Editing a minibinder against a bacterial reactive intermediate/imine deaminase

The target was a bacterial reactive intermediate/imine deaminase, or possibly one domain of it: MPLIFSNKEHAYIEKEKTEISQLFSVSKAPAAAGPYNKAFWSGDLLFCSGQIALDVNTMQLIKGGIEEQTRQACRNVSYVLEEYGLGLKNVVKTTIYLSNIEDYDIVNNIYKNYFVLKPARTLVEVAKLPKGALIEIEVIAKR

The starting binder was: MSKEEREQLRKLKLIKKYFKEAKKIAKKPPKGNHTKQEAKAINKGAFEAYLRGYGFENIQEFFDFADTL

Predicted structure:
């Protein structure tokens, strides 16, 4: 691409990028890794993409088993909701995808501390999850 | 001015427009009672929604586009 701008225009861009990054804070939620949004409004309902236990900085699964992955998936759901001005108490439906149904009781013991209003729920075992995750949590929230 | 130069000038004009919109969004408190952190998150989401209308998934993709200038 031909260079038609001076160092002044490039310095302007870097200054503006820095200012915008500061005004909006770095995201705590993992970035979307594909052709979809983290969430999408339809009326007053926010349809959220499923969350696995990604570390926002590495975009890899955190180290740990089902307990740690459940906590991180719940936190990642909360971080996405925060980006849209909501919290976990706005959640009206959850769908939980497990790699192993035997993790049900462990997941429940953690999940109950995040979804305290007991939204409607589906929980199923699936053949595989992205990146070999043990759990994925999908929510619908209402503003 | 060549076709390529005209397109790069249009690109810079759009980039400046997007930076201006980000600052406009950041100045306006969102509706309702919010903490400072909640307000920043709402405003960030609003700017990312604006950017998605122009084909950028998030702020980082817009920054990457701006860096191609």
């Amino acid at each position: 691409m031909p260079l038609i701008f001076s160092n002044k225009e490039h310095a302007y861009i870097e200054k503006e990028k820095t200012e915008i990054s500061q005004l909006f804070s770095v995201s705590k939620a993992p970035a979307a890794a594909g052709p979809y949004n983290k969430a999408f409004w339809s009326g007053d309902l926010l349809f959220c993409s499923g969350q696995i236990a990604l570390d926002v900085n590495t975009m890899q699964l955190i180290k740990g088993g089902i307990e740690e992955q459940t906590r991180q998936a719940c936190r990642n759901v909360s971080y996405v909701l925060e980006e849209y001005g909501l919290g976990l108490k706005n959640v009206v439906k959850t769908t939980i995808y497990l790699s192993n149904i035997e993790d049900y009781d462990i997941v429940n013991n953690i999940y109950k501390n995040y979804f305290v209003l007991k939204p409607a729920r589906t929980l199923v075992e699936v053949a595989k999850l992205p990146k070999g995750a043990l759990i994925e949590i999908e929510v619908i929230a209402k503003r | 001015m060549s076709k390529e130069e005209r397109e790069q000038l249009r690109k810079l004009k759009l980039i400046k427009k997007y930076f201006k919109e980000a600052k406009k969004i950041a100045k306006k408190p969102p509706k309702g009672n919010h903490t400072k952190q909640e307000a920043k998150a709402i405003n960030k989401g609003a700017f990312e929604a604006y950017l998605r209308g122009y084909g950028f998934e998030n702020i980082q993709e817009f920054f990457d586009f701006a860096d191609t200038l």

All structures and binding effects here were computed rather than measured, and only experiments could confirm them.

1. Leu12Ala + Phe47Ile + Arg52Gln reduced predicted binding. In the starting binder, Leu12 rested on target Phe5 and Phe47 on target Phe24, while Arg52 had no stable partner. The variant could not be placed reliably on the target. Trimming hydrophobic side chains that met aromatic rings may have been the cost, though no single edit could be blamed. The starting design remained the incumbent, the best so far.

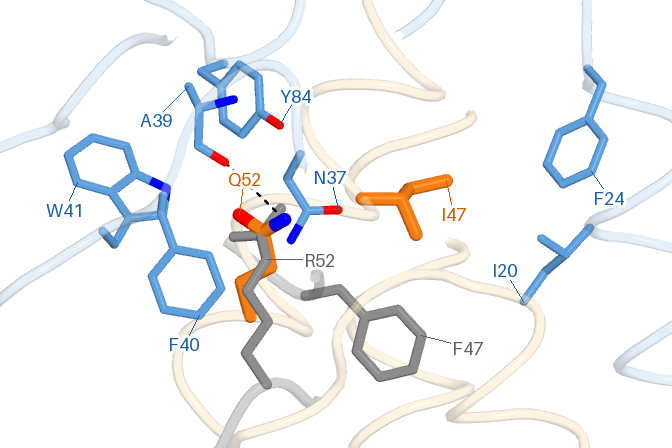
Arg52Gln and Phe47Ile are shown with old side chains in gray, new ones in orange and target residues, including Ile20, Phe24 and Trp41, in blue. In every panel, a dashed line is a polar contact in that particular model; a bond that most other predictions lack is treated as absent in the text.

2. Gln60Tyr improved predicted binding and gave a new incumbent. On the binder's third helix, glutamine had made no lasting contact. Tyrosine lay against target Val26, Val56 and Asn57 and hydrogen-bonded to the backbone of target Ser27, and the binder shifted its position. A broad ring with a polar tip probably suited these loops, which offered both nonpolar side chains and an accessible backbone.

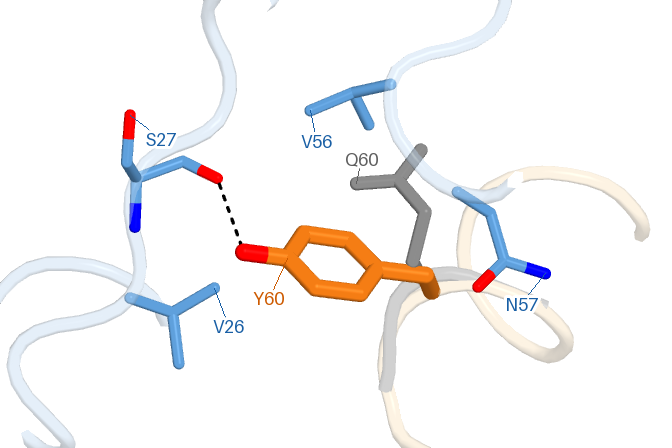
Gln60Tyr is shown with target Val26, Ser27, Val56 and Asn57, the old binder overlaid on the new pose.

3. With Phe63Tyr, predicted binding was essentially unchanged, and the incumbent stayed. The binder's Phe63, also on the third helix, had touched target Lys17, Ile20 and Lys28. Tyrosine kept both lysines and added hydrogen bonds to target Ser21 and the Lys17 backbone, but gave up Ile20. The polar gains may simply have balanced the lost packing and the cost of taking a hydroxyl out of water.

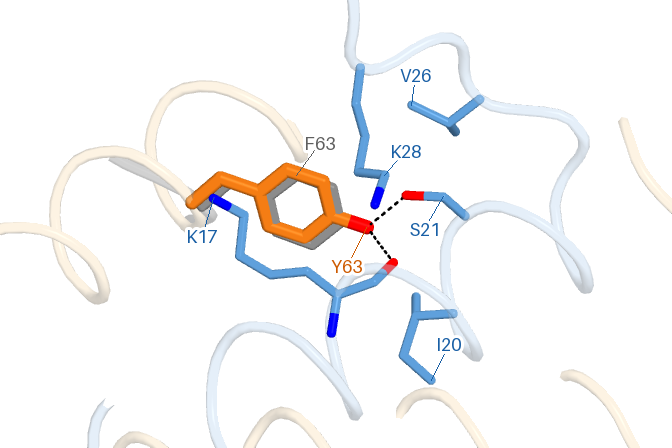
Phe63Tyr is shown among target Lys17, Ile20, Ser21, Val26 and Lys28.

4. Asp64Asn was expected to enhance affinity and was carried forward. Since step 2, Asp64 on the binder's third helix had sat close to target Asp55, one negative charge beside another. Asparagine, similar in size but neutral, formed a hydrogen bond with that aspartate. Turning a repulsion into an attraction was the likely benefit.

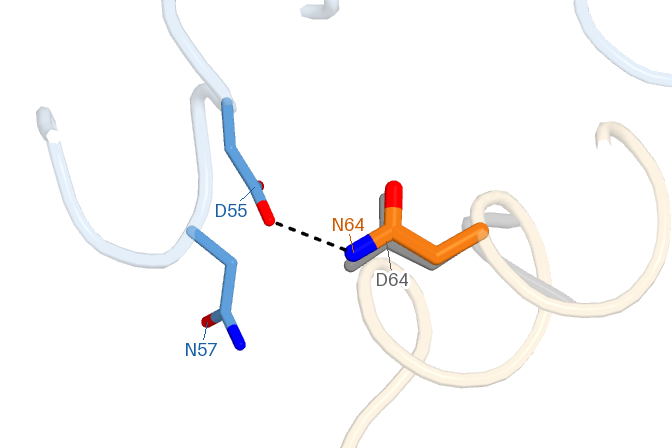
Asp64Asn appears beside target Asp55 and Asn57.

5. Predicted binding was reduced by Asp67Lys, and the edit was dropped. Near the end of the binder's third helix, Asp67 also lay near a like charge, target Glu14, but it formed a salt bridge with target Lys17 and leaned on target Arg75. Lysine only grazed Lys17, and the hydrogen bonds from binder Asn58 and Asn64 to target Asn57 and Asp55 disappeared. The positive neighbors apparently mattered more here than the negative one.

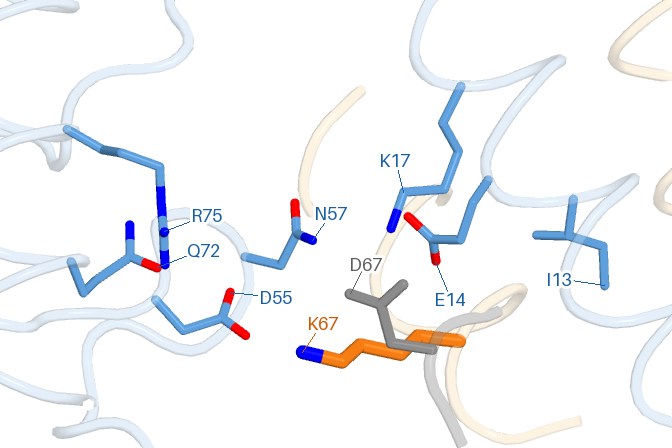
Asp67Lys is shown with target residues including Glu14, Lys17, Asp55 and Arg75.

6. Gln8Met + Lys44Gln + Ala66Glu greatly reduced predicted binding, so the incumbent stood. On the binder's first helix, Gln8 had met target Phe5; on the second, Lys44 had lain across target Phe24 and Val26; on the third, Ala66 had just brushed target Ile13. No dependable arrangement emerged for the variant. Putting a charge beside Ile13 or shortening the lysine could each have hurt, but this step could not separate the edits.

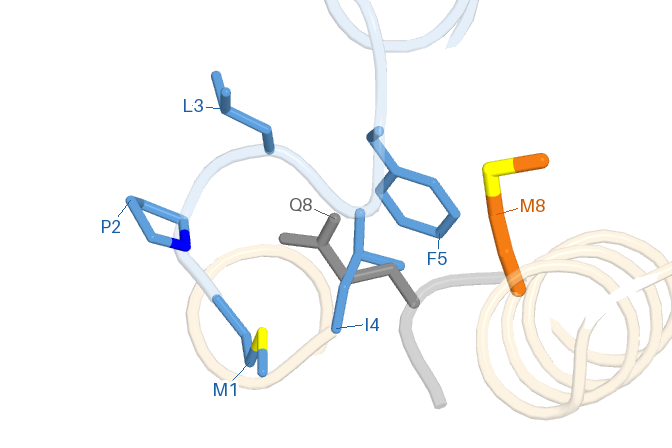
Gln8Met is shown by the target's N-terminal residues, Met1 through Phe5.

7. Gln8Asn + Lys23Tyr + Phe63Tyr improved predicted binding, and all three edits entered the incumbent. On the binder's first helix, Lys23 had formed a salt bridge with target Glu16 and touched Glu19. Tyr23 hydrogen-bonded to Glu16 instead and spread over target Glu16, Glu19, Ile20 and Leu23. Binder Asn8 lost glutamine's contact with target Phe5, while Tyr63 again bonded to target Ser21 and the Lys17 backbone. Phe63Tyr alone had been neutral earlier, which suggested that the gain came from the other edits or from the combination.

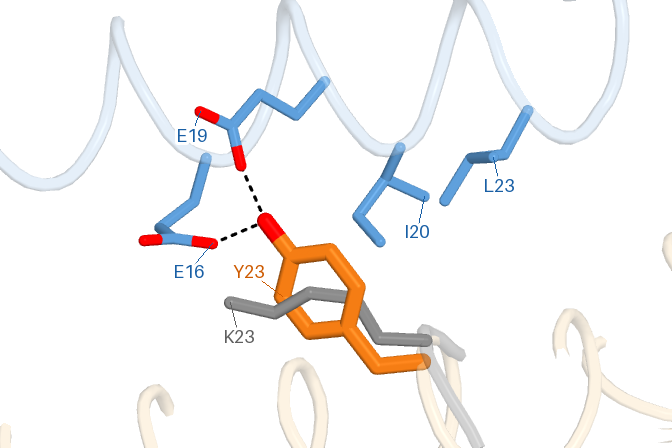
Lys23Tyr faces target Glu16, Glu19, Ile20 and Leu23.

8. Leu69His was expected to reduce affinity and was not kept. The binder's last residue moved from target Ile13 to target Ile4. New contacts appeared elsewhere, with binder Asn8 bonding to the Ile4 backbone and binder Lys11 and Ile15 reaching target Phe5, yet they did not compensate. The more polar histidine may have been a poorer match for this hydrophobic patch.

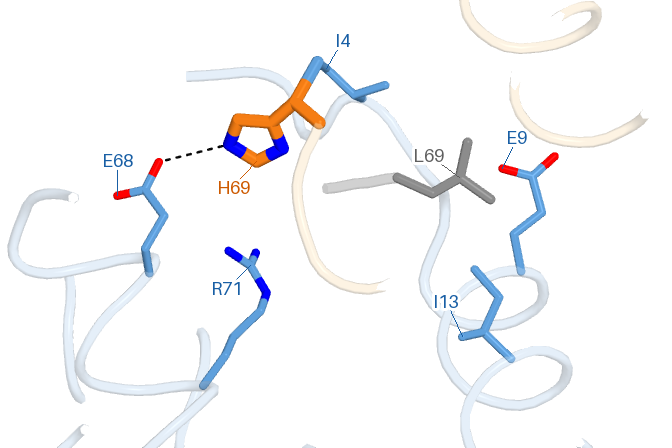
Leu69His is shown with target residues including Ile4, Glu9 and Ile13.

9. Glu4Gln + Ile15Val + Tyr18Ala + Lys36Glu improved predicted binding and became the incumbent. Among these positions on the binder's first and second helices, only Ile15 had even skimmed the target, at Ile13, and none of the replacements held a contact. Elsewhere, binder Asn8 reached target Ile4, binder Phe19 traded target Lys17 for Ile13, and binder Leu69 left Ile13 and formed a backbone hydrogen bond with Ile4. Binder Tyr23 lost target Ile20. The benefit was presumably indirect and could not be assigned to one edit.

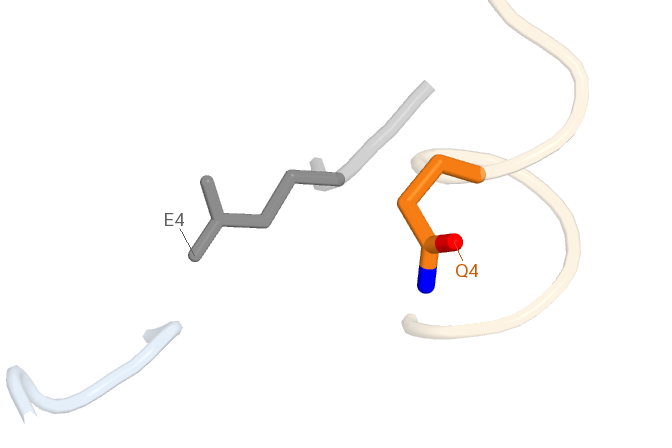
Glu4Gln is shown with the old binder overlaid on the new pose and no target residue near enough to draw.

10. Glu21Gln left predicted binding about the same, and the incumbent was retained. Neither side chain at this position on the binder's first helix engaged the target, so removing the charge seemed to matter little to the interface.

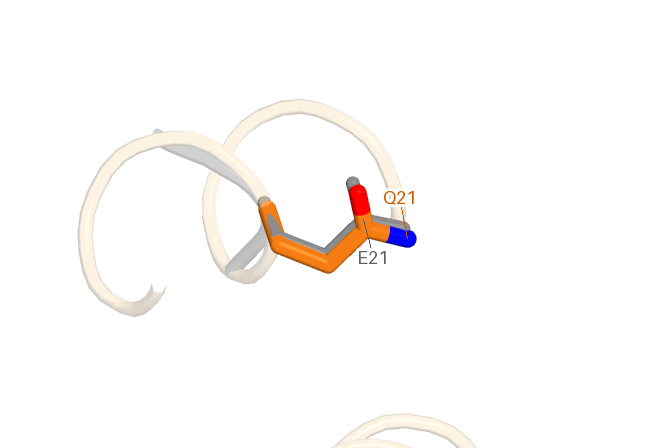
Glu21Gln is shown with no target residue in drawing range.

11. Ala26Leu sharply reduced predicted binding and was rejected. Late in the binder's first helix, alanine had nestled against target Leu23, and leucine reached target Phe24 as well. However, binder Lys40 lost its hydrogen bond to the backbone of target Gln22 and bonded to target Ser25 instead. The extra bulk probably disturbed a close fit, even though the side chain touched more of the target.

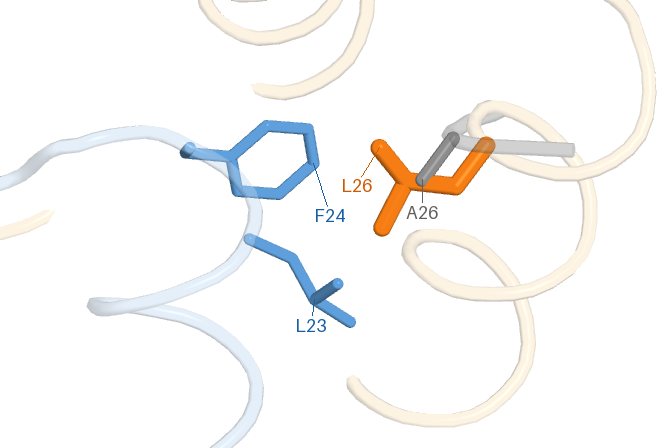
Ala26Leu appears against target Leu23 and Phe24.

12. Leu12Ala, now on its own, reduced predicted binding, and leucine stayed. Alanine still touched target Phe5, but its neighbors on the binder's first helix, Asn8 and Leu9, no longer did. The larger leucine seemed to hold together a cluster around that ring. This edit might therefore have contributed to the result of step 1.

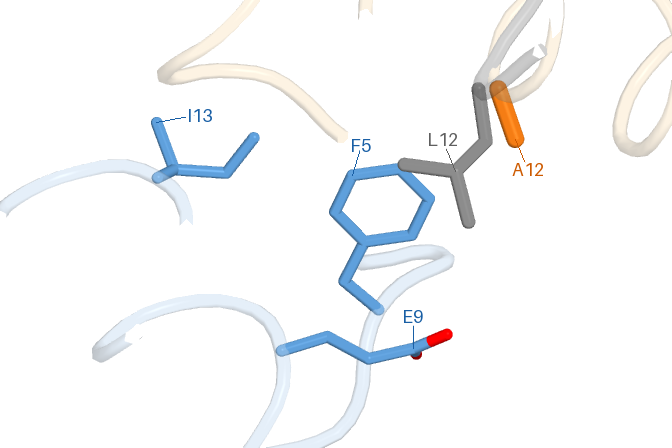
Leu12Ala is shown near target Phe5, Glu9 and Ile13.

13. Phe62Leu was expected to enhance affinity and joined the incumbent. Neither residue at this site on the binder's third helix had a persistent target contact. Around it, binder Ile59 moved from target Val26 to Phe24, binder Tyr63 added a hydrogen bond to the backbone of target Ser21, and binder Tyr23 regained target Ile20. The smaller side chain may have let the helices settle differently against the target.

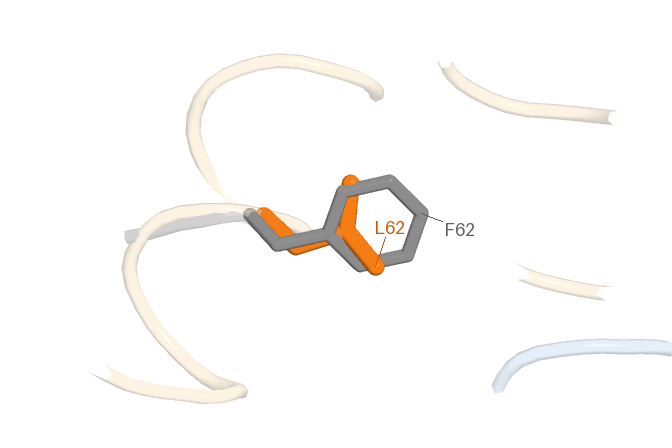
Phe62Leu is shown without target residues, none being close enough to draw.

14. Predicted binding was greatly reduced with Phe19Asn, which was discarded. From the binder's first helix, Phe19 had covered Tyr12, Ile13, Glu16 and Ile20 along a target helix. Asparagine hydrogen-bonded to target Glu16 and Glu19 but abandoned the hydrophobic partners. Binder Leu12 also parted from target Phe5, and binder Ala22 from target Ile20. New hydrogen bonds apparently could not replace the burial of a large nonpolar ring.

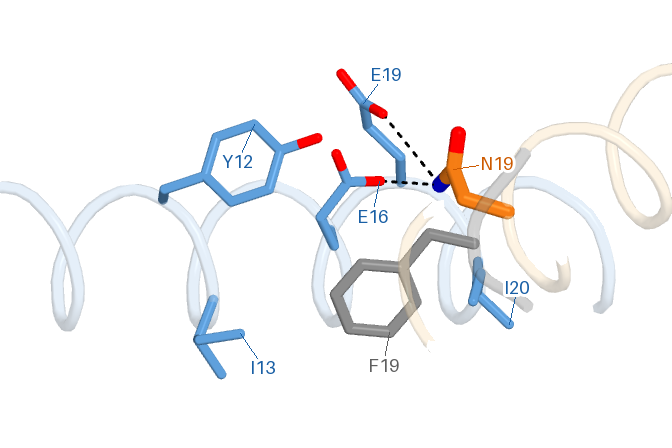
Phe19Asn is shown with target Tyr12, Ile13, Glu16, Glu19 and Ile20.

15. Ala26Leu, repeated on the incumbent that now carried Leu62, again reduced predicted binding by a wide margin and was set aside. Leucine once more added target Phe24 to alanine's contact with Leu23. This time binder Ala22 lost Phe24, and binder Lys40 lost both Leu23 and the backbone of target Gln22. Fresh contacts from binder Lys27 and Glu48 did not rescue it, strengthening the inference that this site had little room.

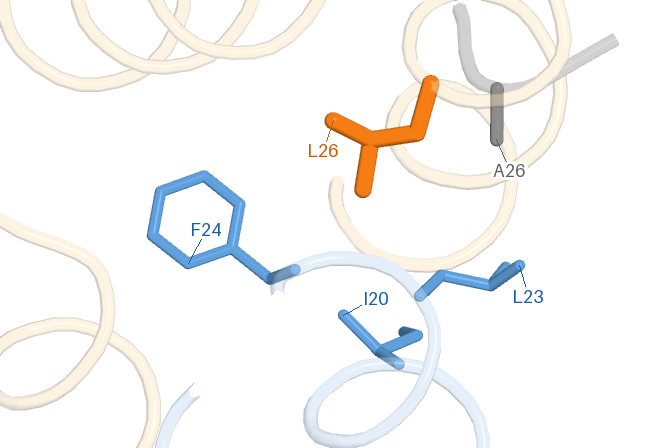
Ala26Leu is shown beside target Ile20, Leu23 and Phe24.

16. Tyr23Gln made no appreciable difference to predicted binding, so the incumbent kept tyrosine. Glutamine gave up the ring's packing on target Glu16, Glu19, Ile20 and Leu23, but hydrogen-bonded to both glutamates, where tyrosine had bonded only to Glu16. This partly charged, partly hydrophobic surface seemed to accept either arrangement.

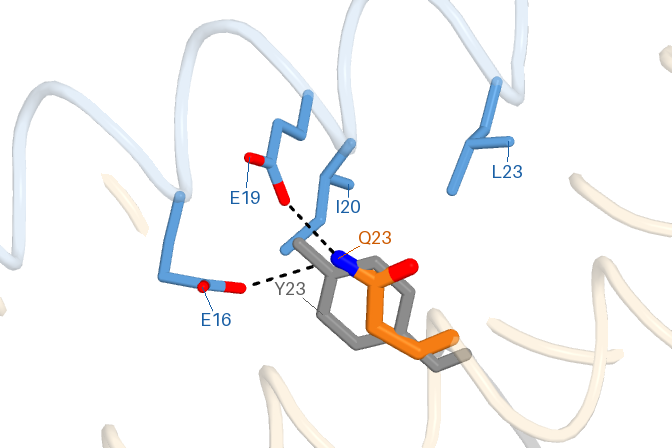
Tyr23Gln appears with target Glu16, Glu19, Ile20 and Leu23.

17. Leu69Ile reduced predicted binding and was not adopted. By now, the binder's terminal leucine rested on target Phe5 and made backbone-to-backbone hydrogen bonds with target Ile4 and Phe5. Isoleucine touched target Phe5 and Ile13 but lost those bonds, and binder Asn8 and Phe19 lost target Ile4 and Ile13, respectively. Branching closer to the main chain may have hindered the backbone pairing, so hydrophobicity alone did not seem sufficient.

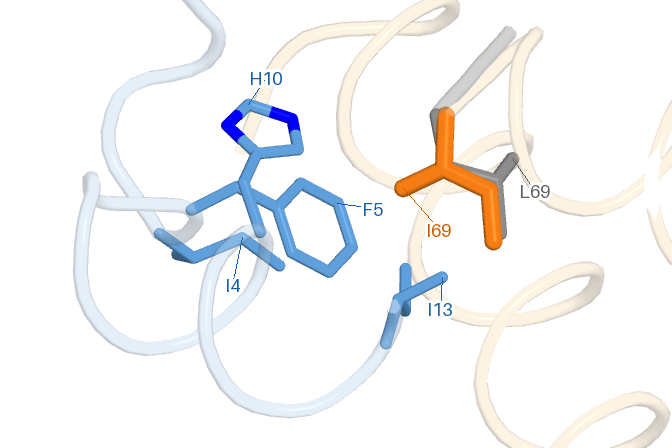
Leu69Ile is shown among target Ile4, Phe5, His10 and Ile13.

18. Leu12Ile + Phe19Ile + Ala22Leu + Asp67Lys was expected to reduce affinity severely, and the incumbent held. Binder Leu12 had met target Phe5, Phe19 the target helix from Tyr12 to Ile20, and Ala22 target Ile20 and Phe24, while Asp67 had formed salt bridges with target Lys17 and Arg75. The variant's placement was too uncertain to read contacts from. Asp67Lys had already been unfavorable alone, and reshaping the hydrophobic face plausibly added to the damage.

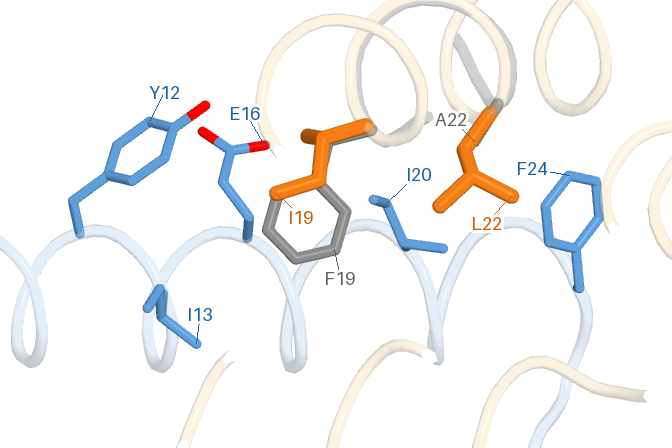
Phe19Ile and Ala22Leu are shown with target Tyr12, Ile13, Glu16, Ile20 and Phe24, the variant overlaid on the earlier design's pose.

19. With Phe19Tyr, predicted binding was reduced, and phenylalanine stayed. Tyrosine preserved the contacts with target Tyr12, Glu16 and Ile20, but both it and binder Ala66 lost target Ile13. The penalty was smaller than for asparagine, suggesting that the ring retained some value while the hydroxyl fitted poorly into this largely nonpolar site.

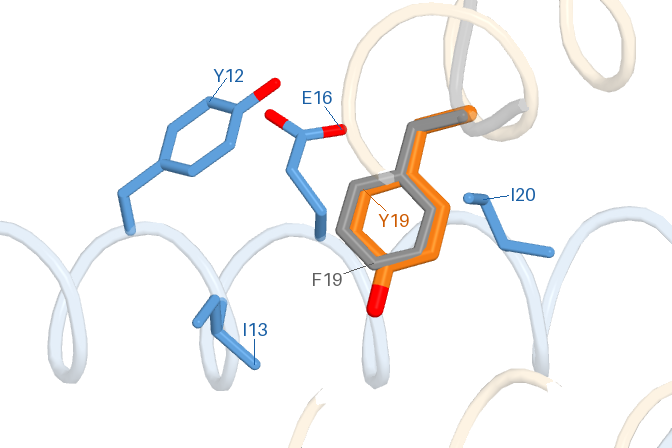
Phe19Tyr is shown against target Tyr12, Ile13, Glu16 and Ile20.

The best design overall was the incumbent from step 13, with predicted binding greatly improved over the start and a confidently modelled interface. It carried Glu4Gln + Gln8Asn + Ile15Val + Tyr18Ala + Lys23Tyr + Lys36Glu + Gln60Tyr + Phe62Leu + Phe63Tyr + Asp64Asn.

Its sequence was: MSKQERENLRKLKLVKKAFKEAYKIAKKPPKGNHTEQEAKAINKGAFEAYLRGYGFENIYELYNFADTL

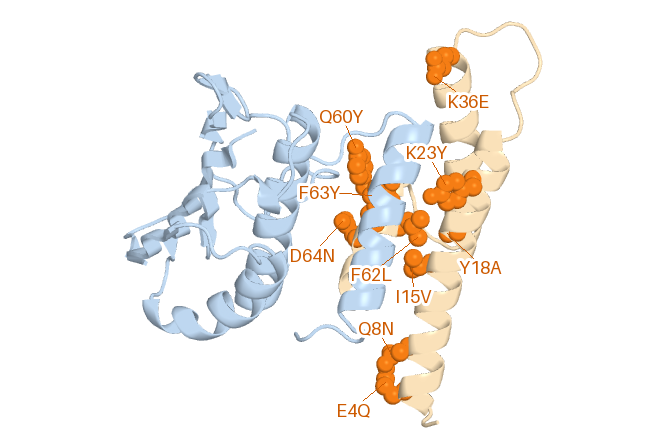
The whole final complex is shown with the target in pale blue, the binder in pale orange and side chains that differ from the start as orange spheres.

Against this target, the predictions favored a binder with a closely fitted hydrophobic face. On the first helix, that meant leucine at 12 against target Phe5, phenylalanine at 19 over target Tyr12, Ile13 and Ile20, and a small alanine at 26 beside target Leu23. Binder Ala22, Lys44 and Phe47 gathered around target Phe24, although none was edited alone. At the binder's tail, Leu69 was preferred, with its backbone paired to target Ile4 and Phe5.

Around that face, the predictions favored binder side chains matched to their local partners: tyrosine at 60 against the target loops bearing Val26 and Val56, neutral asparagine at 64 beside target Asp55, and negative aspartate at 67 between target Lys17 and Arg75. Binder position 23 accepted tyrosine or glutamine, and 63 either phenylalanine or tyrosine, while leucine at 62 appeared to help indirectly. The predictions argued against extra bulk at binder position 26, a shortened side chain at 12, polar groups at 19, a negative charge at 64, a positive charge at 67, and histidine or isoleucine at 69, even where such residues made new contacts.